Substitutions in a minibinder against lumazine synthase

The target was 6,7-dimethyl-8-ribityllumazine synthase from Prosthecochloris aestuarii: MTIKTIEGTLDARNSRFALVVSRFNDFIGQKLVEGAVDCIVRHGGSEEQIALYKCPGAFELPSVAKKVAVSGRYDAVITLGAIIRGATSHYDVIAAEATKGVAQVGLDTMIPVTFGVLTTDNLEQAIERAGTKAGNKGFDAALAAIEMVNLYQQV

The starting design was a 67-residue minibinder: SIAEEYKRLGLEALERIKKTPKFKKYMAKGDIDAALIYIEHNIQQEYMDFRVMENAKDEIIDFVKNY

The predicted pose of the binder on its target:
């Protein structure tokens, strides 16, 4: 391979993380927070490097994420929550607005902003994706955040 | 108080939810997390107001853990 390759390492030792979690599906949210924290700690971080922000619902995630991202206190923002079809009126609108809004925060601020929000057709899917046996979306979002922070340091 | 009324609504919903086959299935499997998630989902679906679940949360957790 002659192409110069630049990639982020999975090292969380010196990075500061903000978790922003929606309370609407709070027990799912807490499992996602646990997954994100587990990921950061397993990759060399500590709980002292993590701040947790709670907001009422997924619609508020972009606003809180942006305010947190522009604060200058964090190297990455990890958004967490669950949007379940049938439990949320206007599911498609809420899911689209949360996804698009969170992505825009990352573009606007140039801080890694990752999306650990479950958007599922039913409750059973959300339970599966917020556990240890079928994986944890919060863990995956935190892993992406760690990599992106380290990648951005090389850009 | 308003907080006590929200708690009352949540605990009334719990009385109905605990009788459902799905709740009993989660508890028979020892899946405490799934049971709590199921309860919250049904309360949120019925009331669409996070304050109902928020004010009943500790009592619901205690119920499930002592089931």
């Amino acid at each position: 391979m002659t192409i110069k390759t630049i990639e982020g390492t999975l090292d969380a030792r010196n990075s500061r993380f903000a978790l922003v979690v929606s309370r609407f599906n709070d027990f799912i949210g807490q499992k996602l927070v646990e997954g994100a924290v587990d990921c950061i700690v397993r990759h060399g971080g500590s709980e002292e490097q993590i701040a947790l922000y709670k907001c009422p619902g997924a619609f508020e995630l972009p606003s809180v994420a942006k305010k947190v991202a522009v604060s200058g206190r964090y190297d990455a923002v990890i958004t967490l929550g669950a949007i379940i079809r049938g439990a949320t009126s206007h599911y498609d609108v809420i899911a689209a607005e949360a996804t698009k809004g969170v992505a825009q925060v990352g573009l606007d601020t140039m801080i890694p902003v990752t999306f650990g929000v479950l958007t599922t057709d039913n409750l059973e899917q959300a339970i599966e994706r917020a556990g240890t046996k079928a994986g944890n979306k919060g863990f995956d979002a935190a892993l992406a955040a760690i990599e992106m922070v380290n990648l951005y340091q090389q850009v | 108080s308003i907080a006590e009324e929200y708690k009352r609504l949540g605990l009334e919903a719990l009385e109905r939810i605990k009788k459902t086959p799905k709740f009993k299935k989660y508890m028979a499997k020892g899946d405490i997390d799934a049971a709590l998630i199921y309860i919250e989902h049904n309360i949120q679906q019925e009331y669409m107001d996070f304050r109902v679940m928020e004010n009943a949360k500790d009592e619901i957790i205690d119920f499930v853990k002592n089931y």

The site on the target combined a hydrophobic helical patch (Phe27, Ile28, Leu123 and Ile127), the charged Asp26, Lys31 and Glu124, and a loop spanning Arg23 to Asn25. The binder engaged it mainly through helices 3 and 4. All structures and binding outcomes here were computed, not measured. Each mutant was built on and compared with the best design so far, called the parent sequence.

1. K22Q+Q45H was predicted to be harmless. Position 22 in helix 2 gave up its salt bridge to target Glu124, while binder Tyr26 gained a hydrogen bond to that glutamate, possibly compensating. Position 45 contributed little either way, and the parent sequence was kept.

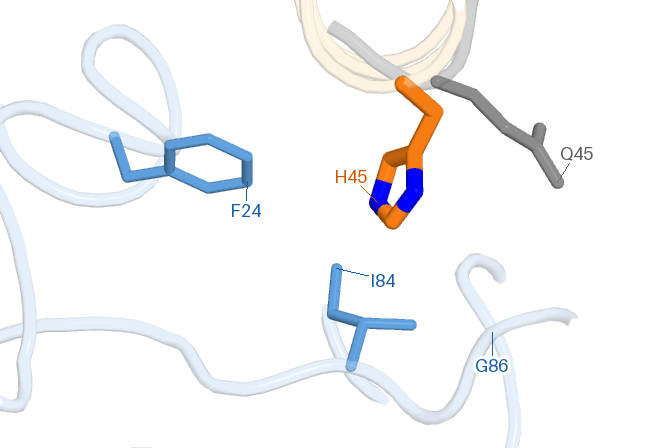
Q45H near target Phe24, Ile84 and Gly86, with the old side chain gray, the new one orange and target residues blue. Each close-up shows one of several predicted models, with close polar atoms joined by dashes; a bond that most other predictions lack is treated as absent in the text.

2. L36M+E40Y came out behind in the prediction. Both original helix 3 residues lay against target Phe27, and Glu40 also hydrogen-bonded to the backbone of target Asp26 and Phe27. The mutant could not be placed reliably, so the loss of those bonds was only a plausible cause.

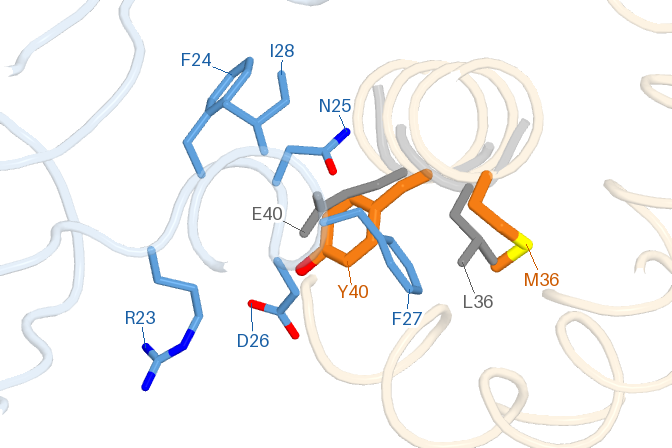
L36M+E40Y beside target residues Arg23 through Ile28.

3. Q45N+E54D came out level in the prediction and was not retained. The shorter Asp54 in helix 4 still paired with target Arg23, suggesting that either acid could reach it. Position 45 lost only a glancing contact with target Gly86.

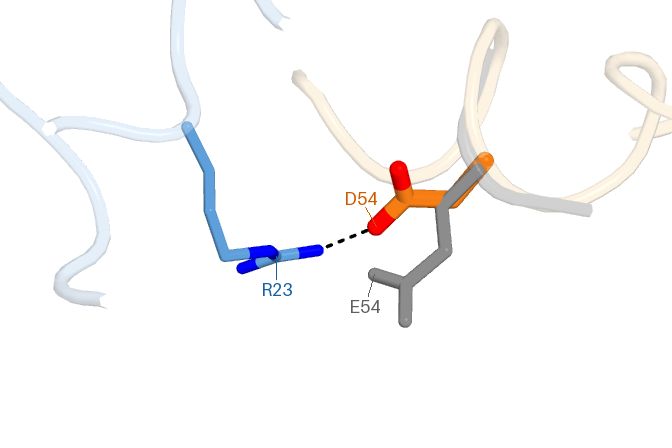
E54D beside target Arg23.

4. H41L+K57N was predicted to bind more weakly. Leu41 in helix 3 kept contact with target Leu123 and added Ile28, but Asn57 in helix 4 lacked lysine's salt bridge to target Asp26. Other packing shifted in both directions, with binder Ile37 and Tyr38 leaving Leu123. The missing charge or the rearrangement could have been responsible.

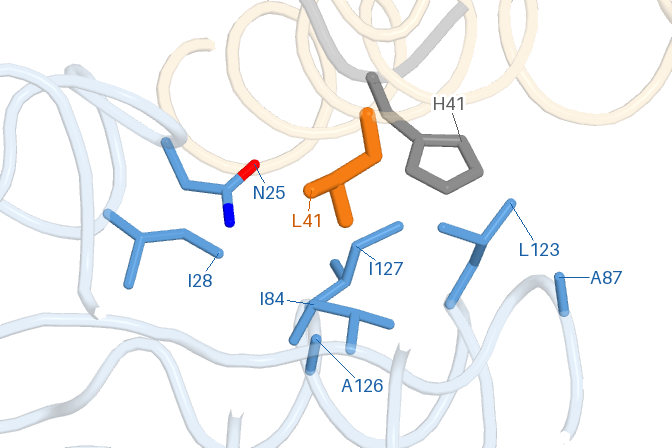
H41L among target Asn25, Ile28, Ile84, Leu123 and Ile127.

5. Y38L+M53W was inferior by the score. Tyr38 in helix 3 had rested on target Leu123, and Met53 in helix 4 on target Phe27. A rigid indole may have fitted poorly where flexible methionine had been, but no dependable complex emerged to show it.

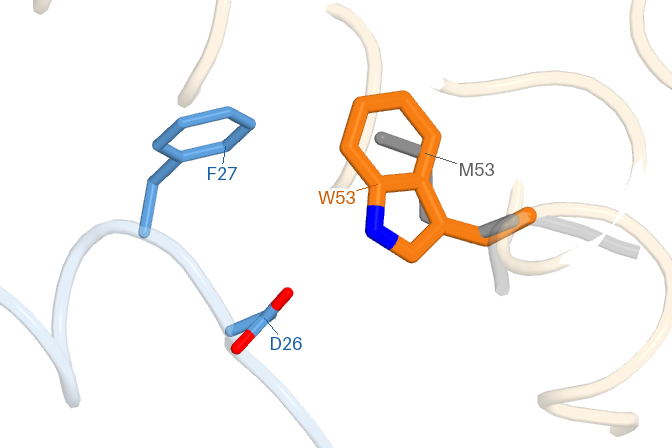
M53W next to target Asp26 and Phe27.

6. H41F+M48G was about equal by the score, leaving the parent sequence in place. Phe41 touched target Ile84 as well as Leu123, with no evident net benefit. The binder's loop residue Met48 had only grazed target Ala87 and Ser89, so its side chain was probably dispensable.

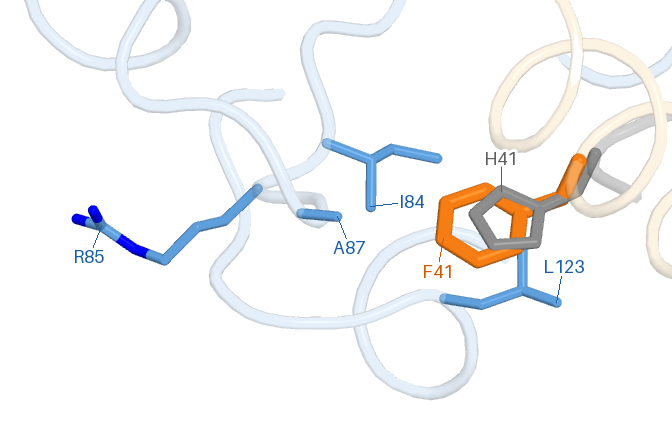
H41F with target Ile84, Arg85, Ala87 and Leu123.

7. I37W+M53W was predicted to diminish binding sharply. Ile37 in helix 3 had contacted the whole hydrophobic patch of the target: Phe27, Ile28, Leu123 and Ile127. Tryptophan was probably too bulky there, although the mutant's placement was uncertain and Trp53 may have shared the blame.

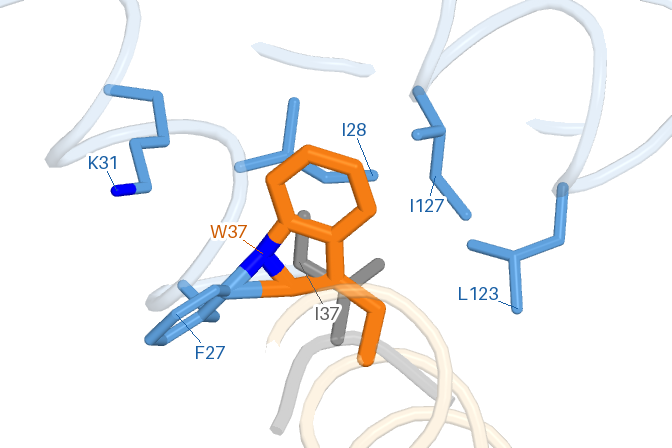
I37W among target Phe27, Ile28, Lys31, Leu123 and Ile127.

8. E40Y+I61K was predicted to be harmful and gave no trustworthy binding mode. It removed the Glu40 carboxylate and put a charge in helix 4 where Ile61 had covered target Phe27. Either change could have been costly.

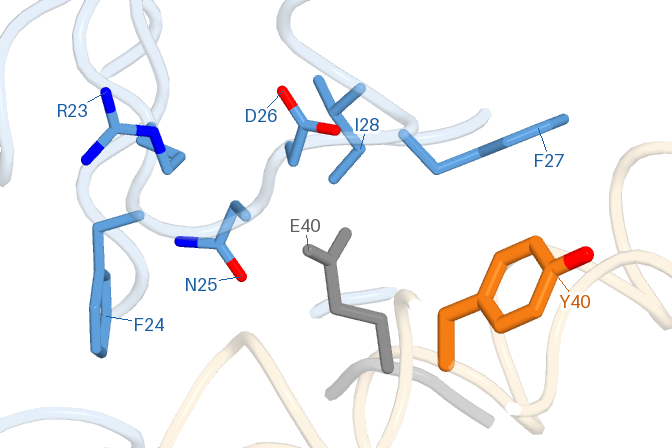
E40Y alongside target Asn25, Asp26 and Phe27.

9. Y38I+E40L came out far behind in the prediction, again without a reliable structure. A leucine side chain could not reproduce Glu40's hydrogen bonds to the target backbone, and Ile38 removed the ring that had met target Leu123. Their separate costs remained unknown.

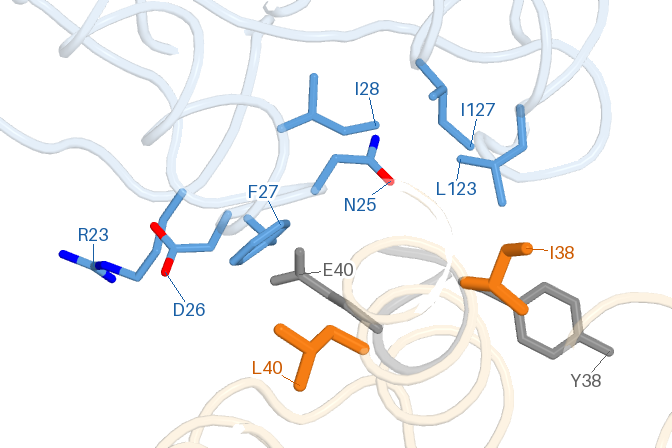
Y38I+E40L with target Asn25, Asp26, Phe27, Leu123 and Ile127.

10. Q44E+F50Y was predicted to bind much more tightly and became the parent sequence. Phe50 in helix 4 had hardly reached target Arg23, whereas Tyr50 lay against Arg23, Phe24 and Pro56. In helix 3, position 44 stayed on target Phe24 but moved its hydrogen bond from that residue's backbone to Asn25's. Binder Tyr26 also gained a bond to target Glu124, while binder Ala34 left target Ile127. Fuller coverage of the target's loops was a likely explanation, though neither substitution was tested alone.

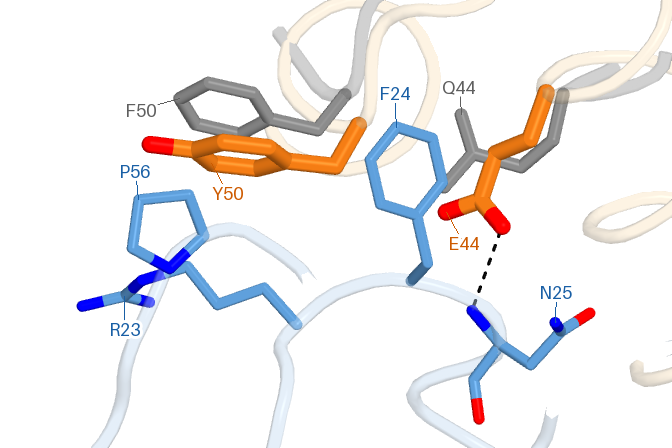
Q44E+F50Y with target Arg23, Phe24, Asn25 and Pro56.

11. D33Y+Y50D was inferior to the new parent sequence by the score. Tyr33 in helix 3 added contact with target Phe27 but forfeited the salt bridge to target Lys31. Asp50 paired with target Arg23 while binder Glu54 stopped doing so, so the new bridge apparently just replaced an existing one.

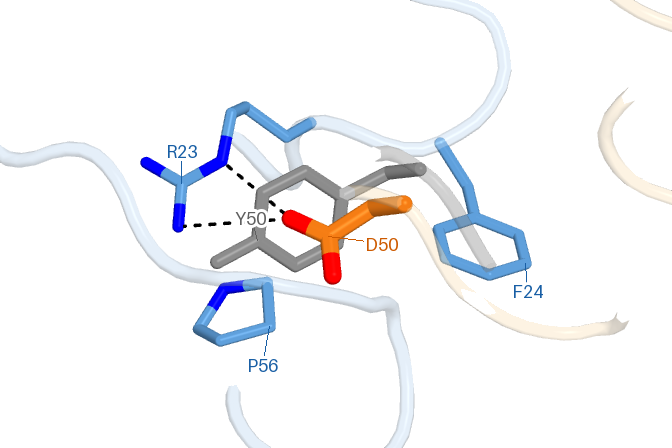
Y50D near target Arg23, Phe24 and Pro56.

12. H41Y+M48G was predicted to boost binding, and both substitutions were carried forward. Tyr41 kept the contacts that His41 now made with target Ile84 and Leu123, and traded a hydrogen bond to target Asn25 for one to the Arg85 backbone. Position 48 remained marginal. Since H41F+M48G had been neutral, the hydroxyl probably mattered, although that comparison involved an earlier parent sequence.

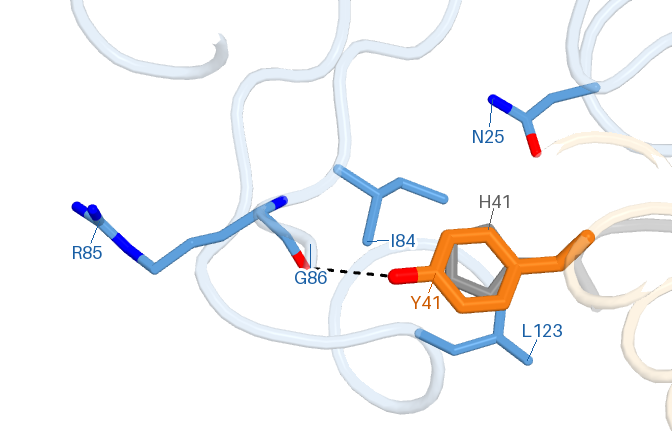
H41Y among target Asn25, Ile84, Arg85, Gly86 and Leu123.

13. I37H+Y38W was predicted to bind far more weakly. Both new side chains touched the same target residues as before, and only binder Asp33's packing against target Lys31 was lost, so the contacts explained little. Burying polar histidine in the hydrophobic patch may have been unfavorable.

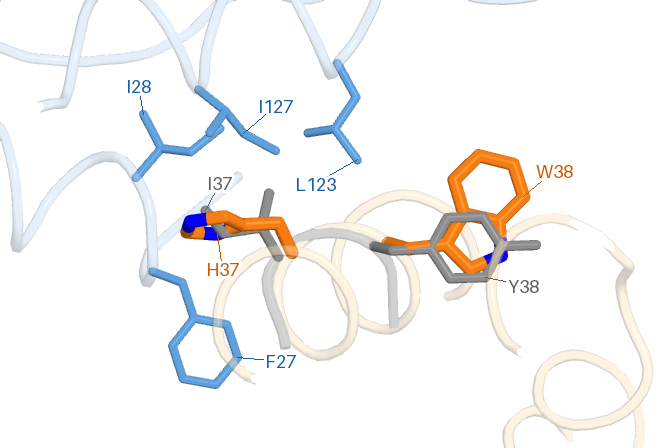
I37H+Y38W with target Phe27, Ile28, Leu123 and Ile127.

14. I37L+M53W was far inferior by the score. Leu37 no longer reached target Leu123, and position 53 moved from target Phe27 to Asp26, where tryptophan made a hydrogen bond. Among other shifts, binder Glu40 lost its packing on Phe27 while binder Asp33 gained some. Disturbed packing around that ring was a likely cause, so the seemingly conservative leucine could not be judged separately.

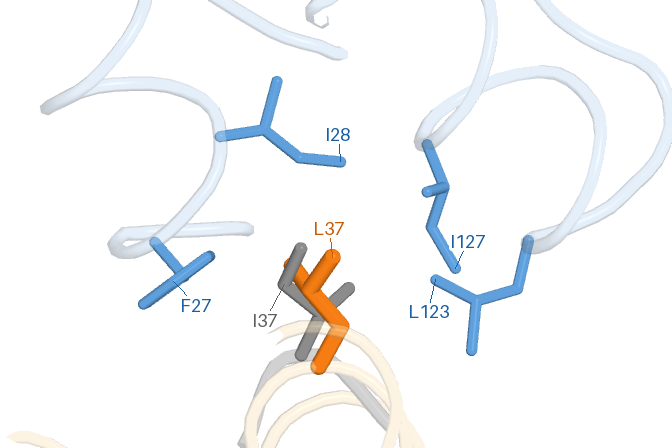
I37L amid target Phe27, Ile28, Leu123 and Ile127.

15. I37E+I61L was predicted to diminish binding. Glu37 formed a salt bridge with target Lys31 but lost touch with target Phe27 and Leu123, while Leu61 stayed on Phe27. The ion pair apparently did not repay the lost hydrophobic contact.

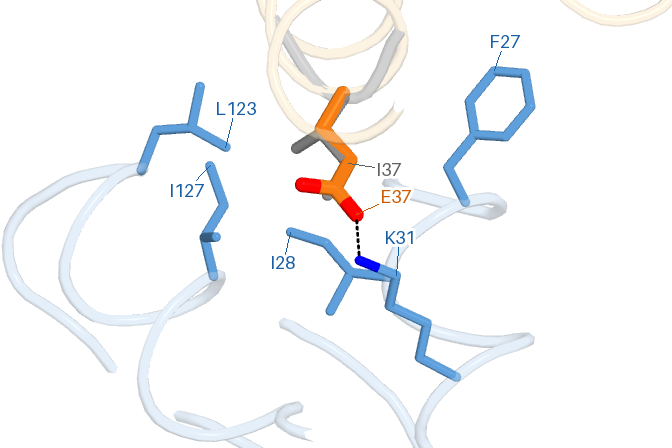
I37E near target Phe27, Ile28, Lys31, Leu123 and Ile127.

16. Y50Q+K57V was predicted to be very harmful. Gln50 kept tyrosine's partners and even added a hydrogen bond to the backbone of target Pro56. Val57 stayed on target Phe27 but could not pair with target Asp26. That lost bridge, shared with mutant 4, may have combined with the loss of aromatic surface at position 50.

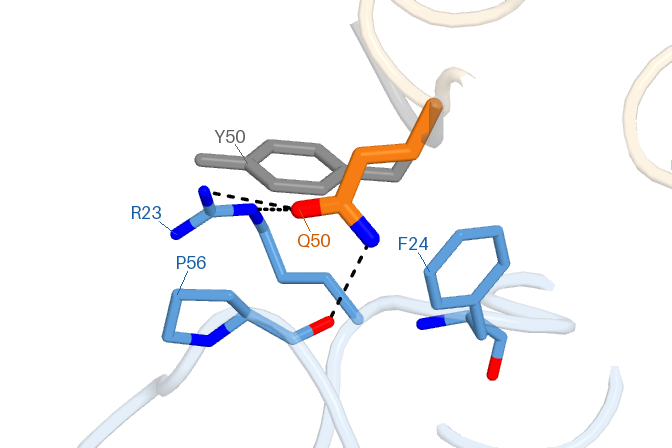
Y50Q beside target Arg23, Phe24 and Pro56.

17. E40D+G48L came out far behind in the prediction. Asp40 still bonded to the backbone of target Asp26, but lost the bond to Phe27 and the contact with Asn25. Leu48, like glycine, only brushed target Phe24. The acid's shorter reach was the likelier cause, though an effect on the binder's loop could not be excluded.

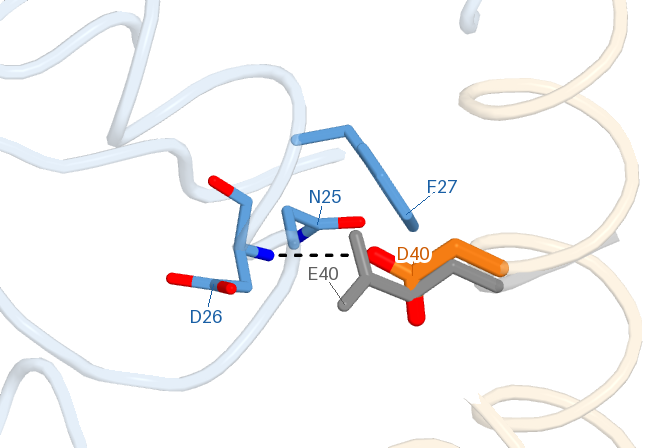
E40D beside target Asn25, Asp26 and Phe27.

The best design was mutant 12, carrying H41Y+Q44E+M48G+F50Y. It had a confidently modelled interface and was predicted to bind far more tightly than the starting design: SIAEEYKRLGLEALERIKKTPKFKKYMAKGDIDAALIYIEYNIEQEYGDYRVMENAKDEIIDFVKNY

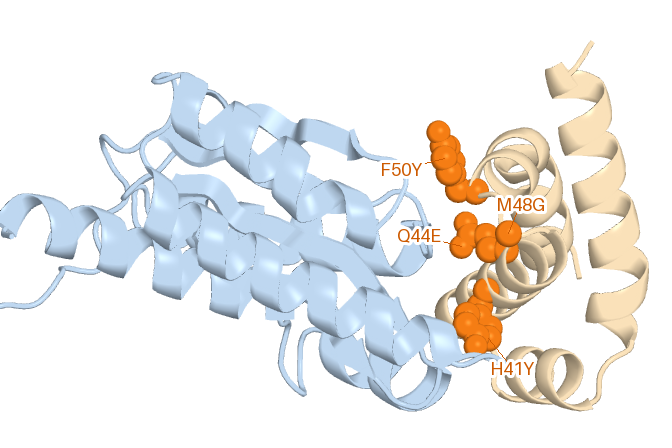
The final complex, with the target pale blue, the binder pale orange and side chains that differ from the start as orange spheres.

Although substitutions always came in pairs, the predictions favored a consistent core. Binder Ile37 spanned the target's hydrophobic patch, with Leu36, Met53 and Ile61 around target Phe27 and Tyr38 on target Leu123. Beside them, a full-length glutamate at binder position 40 reached the backbone of target Asp26 and Phe27.

Around that core, they favored side chains combining packing with polar groups: Tyr41 toward target Ile84 and Arg85, Glu44 toward target Phe24 and Asn25, and Tyr50 against target Arg23, Phe24 and Pro56. They also favored keeping binder Lys57, Asp33 and an acid at 54 opposite target Asp26, Lys31 and Arg23, respectively. Binder positions 22, 45 and 48 appeared more tolerant. The changes to avoid, by these predictions, were replacing Ile37, Tyr38 or Glu40, putting tryptophan at 53, and removing the ring at 50 or the charge at 57.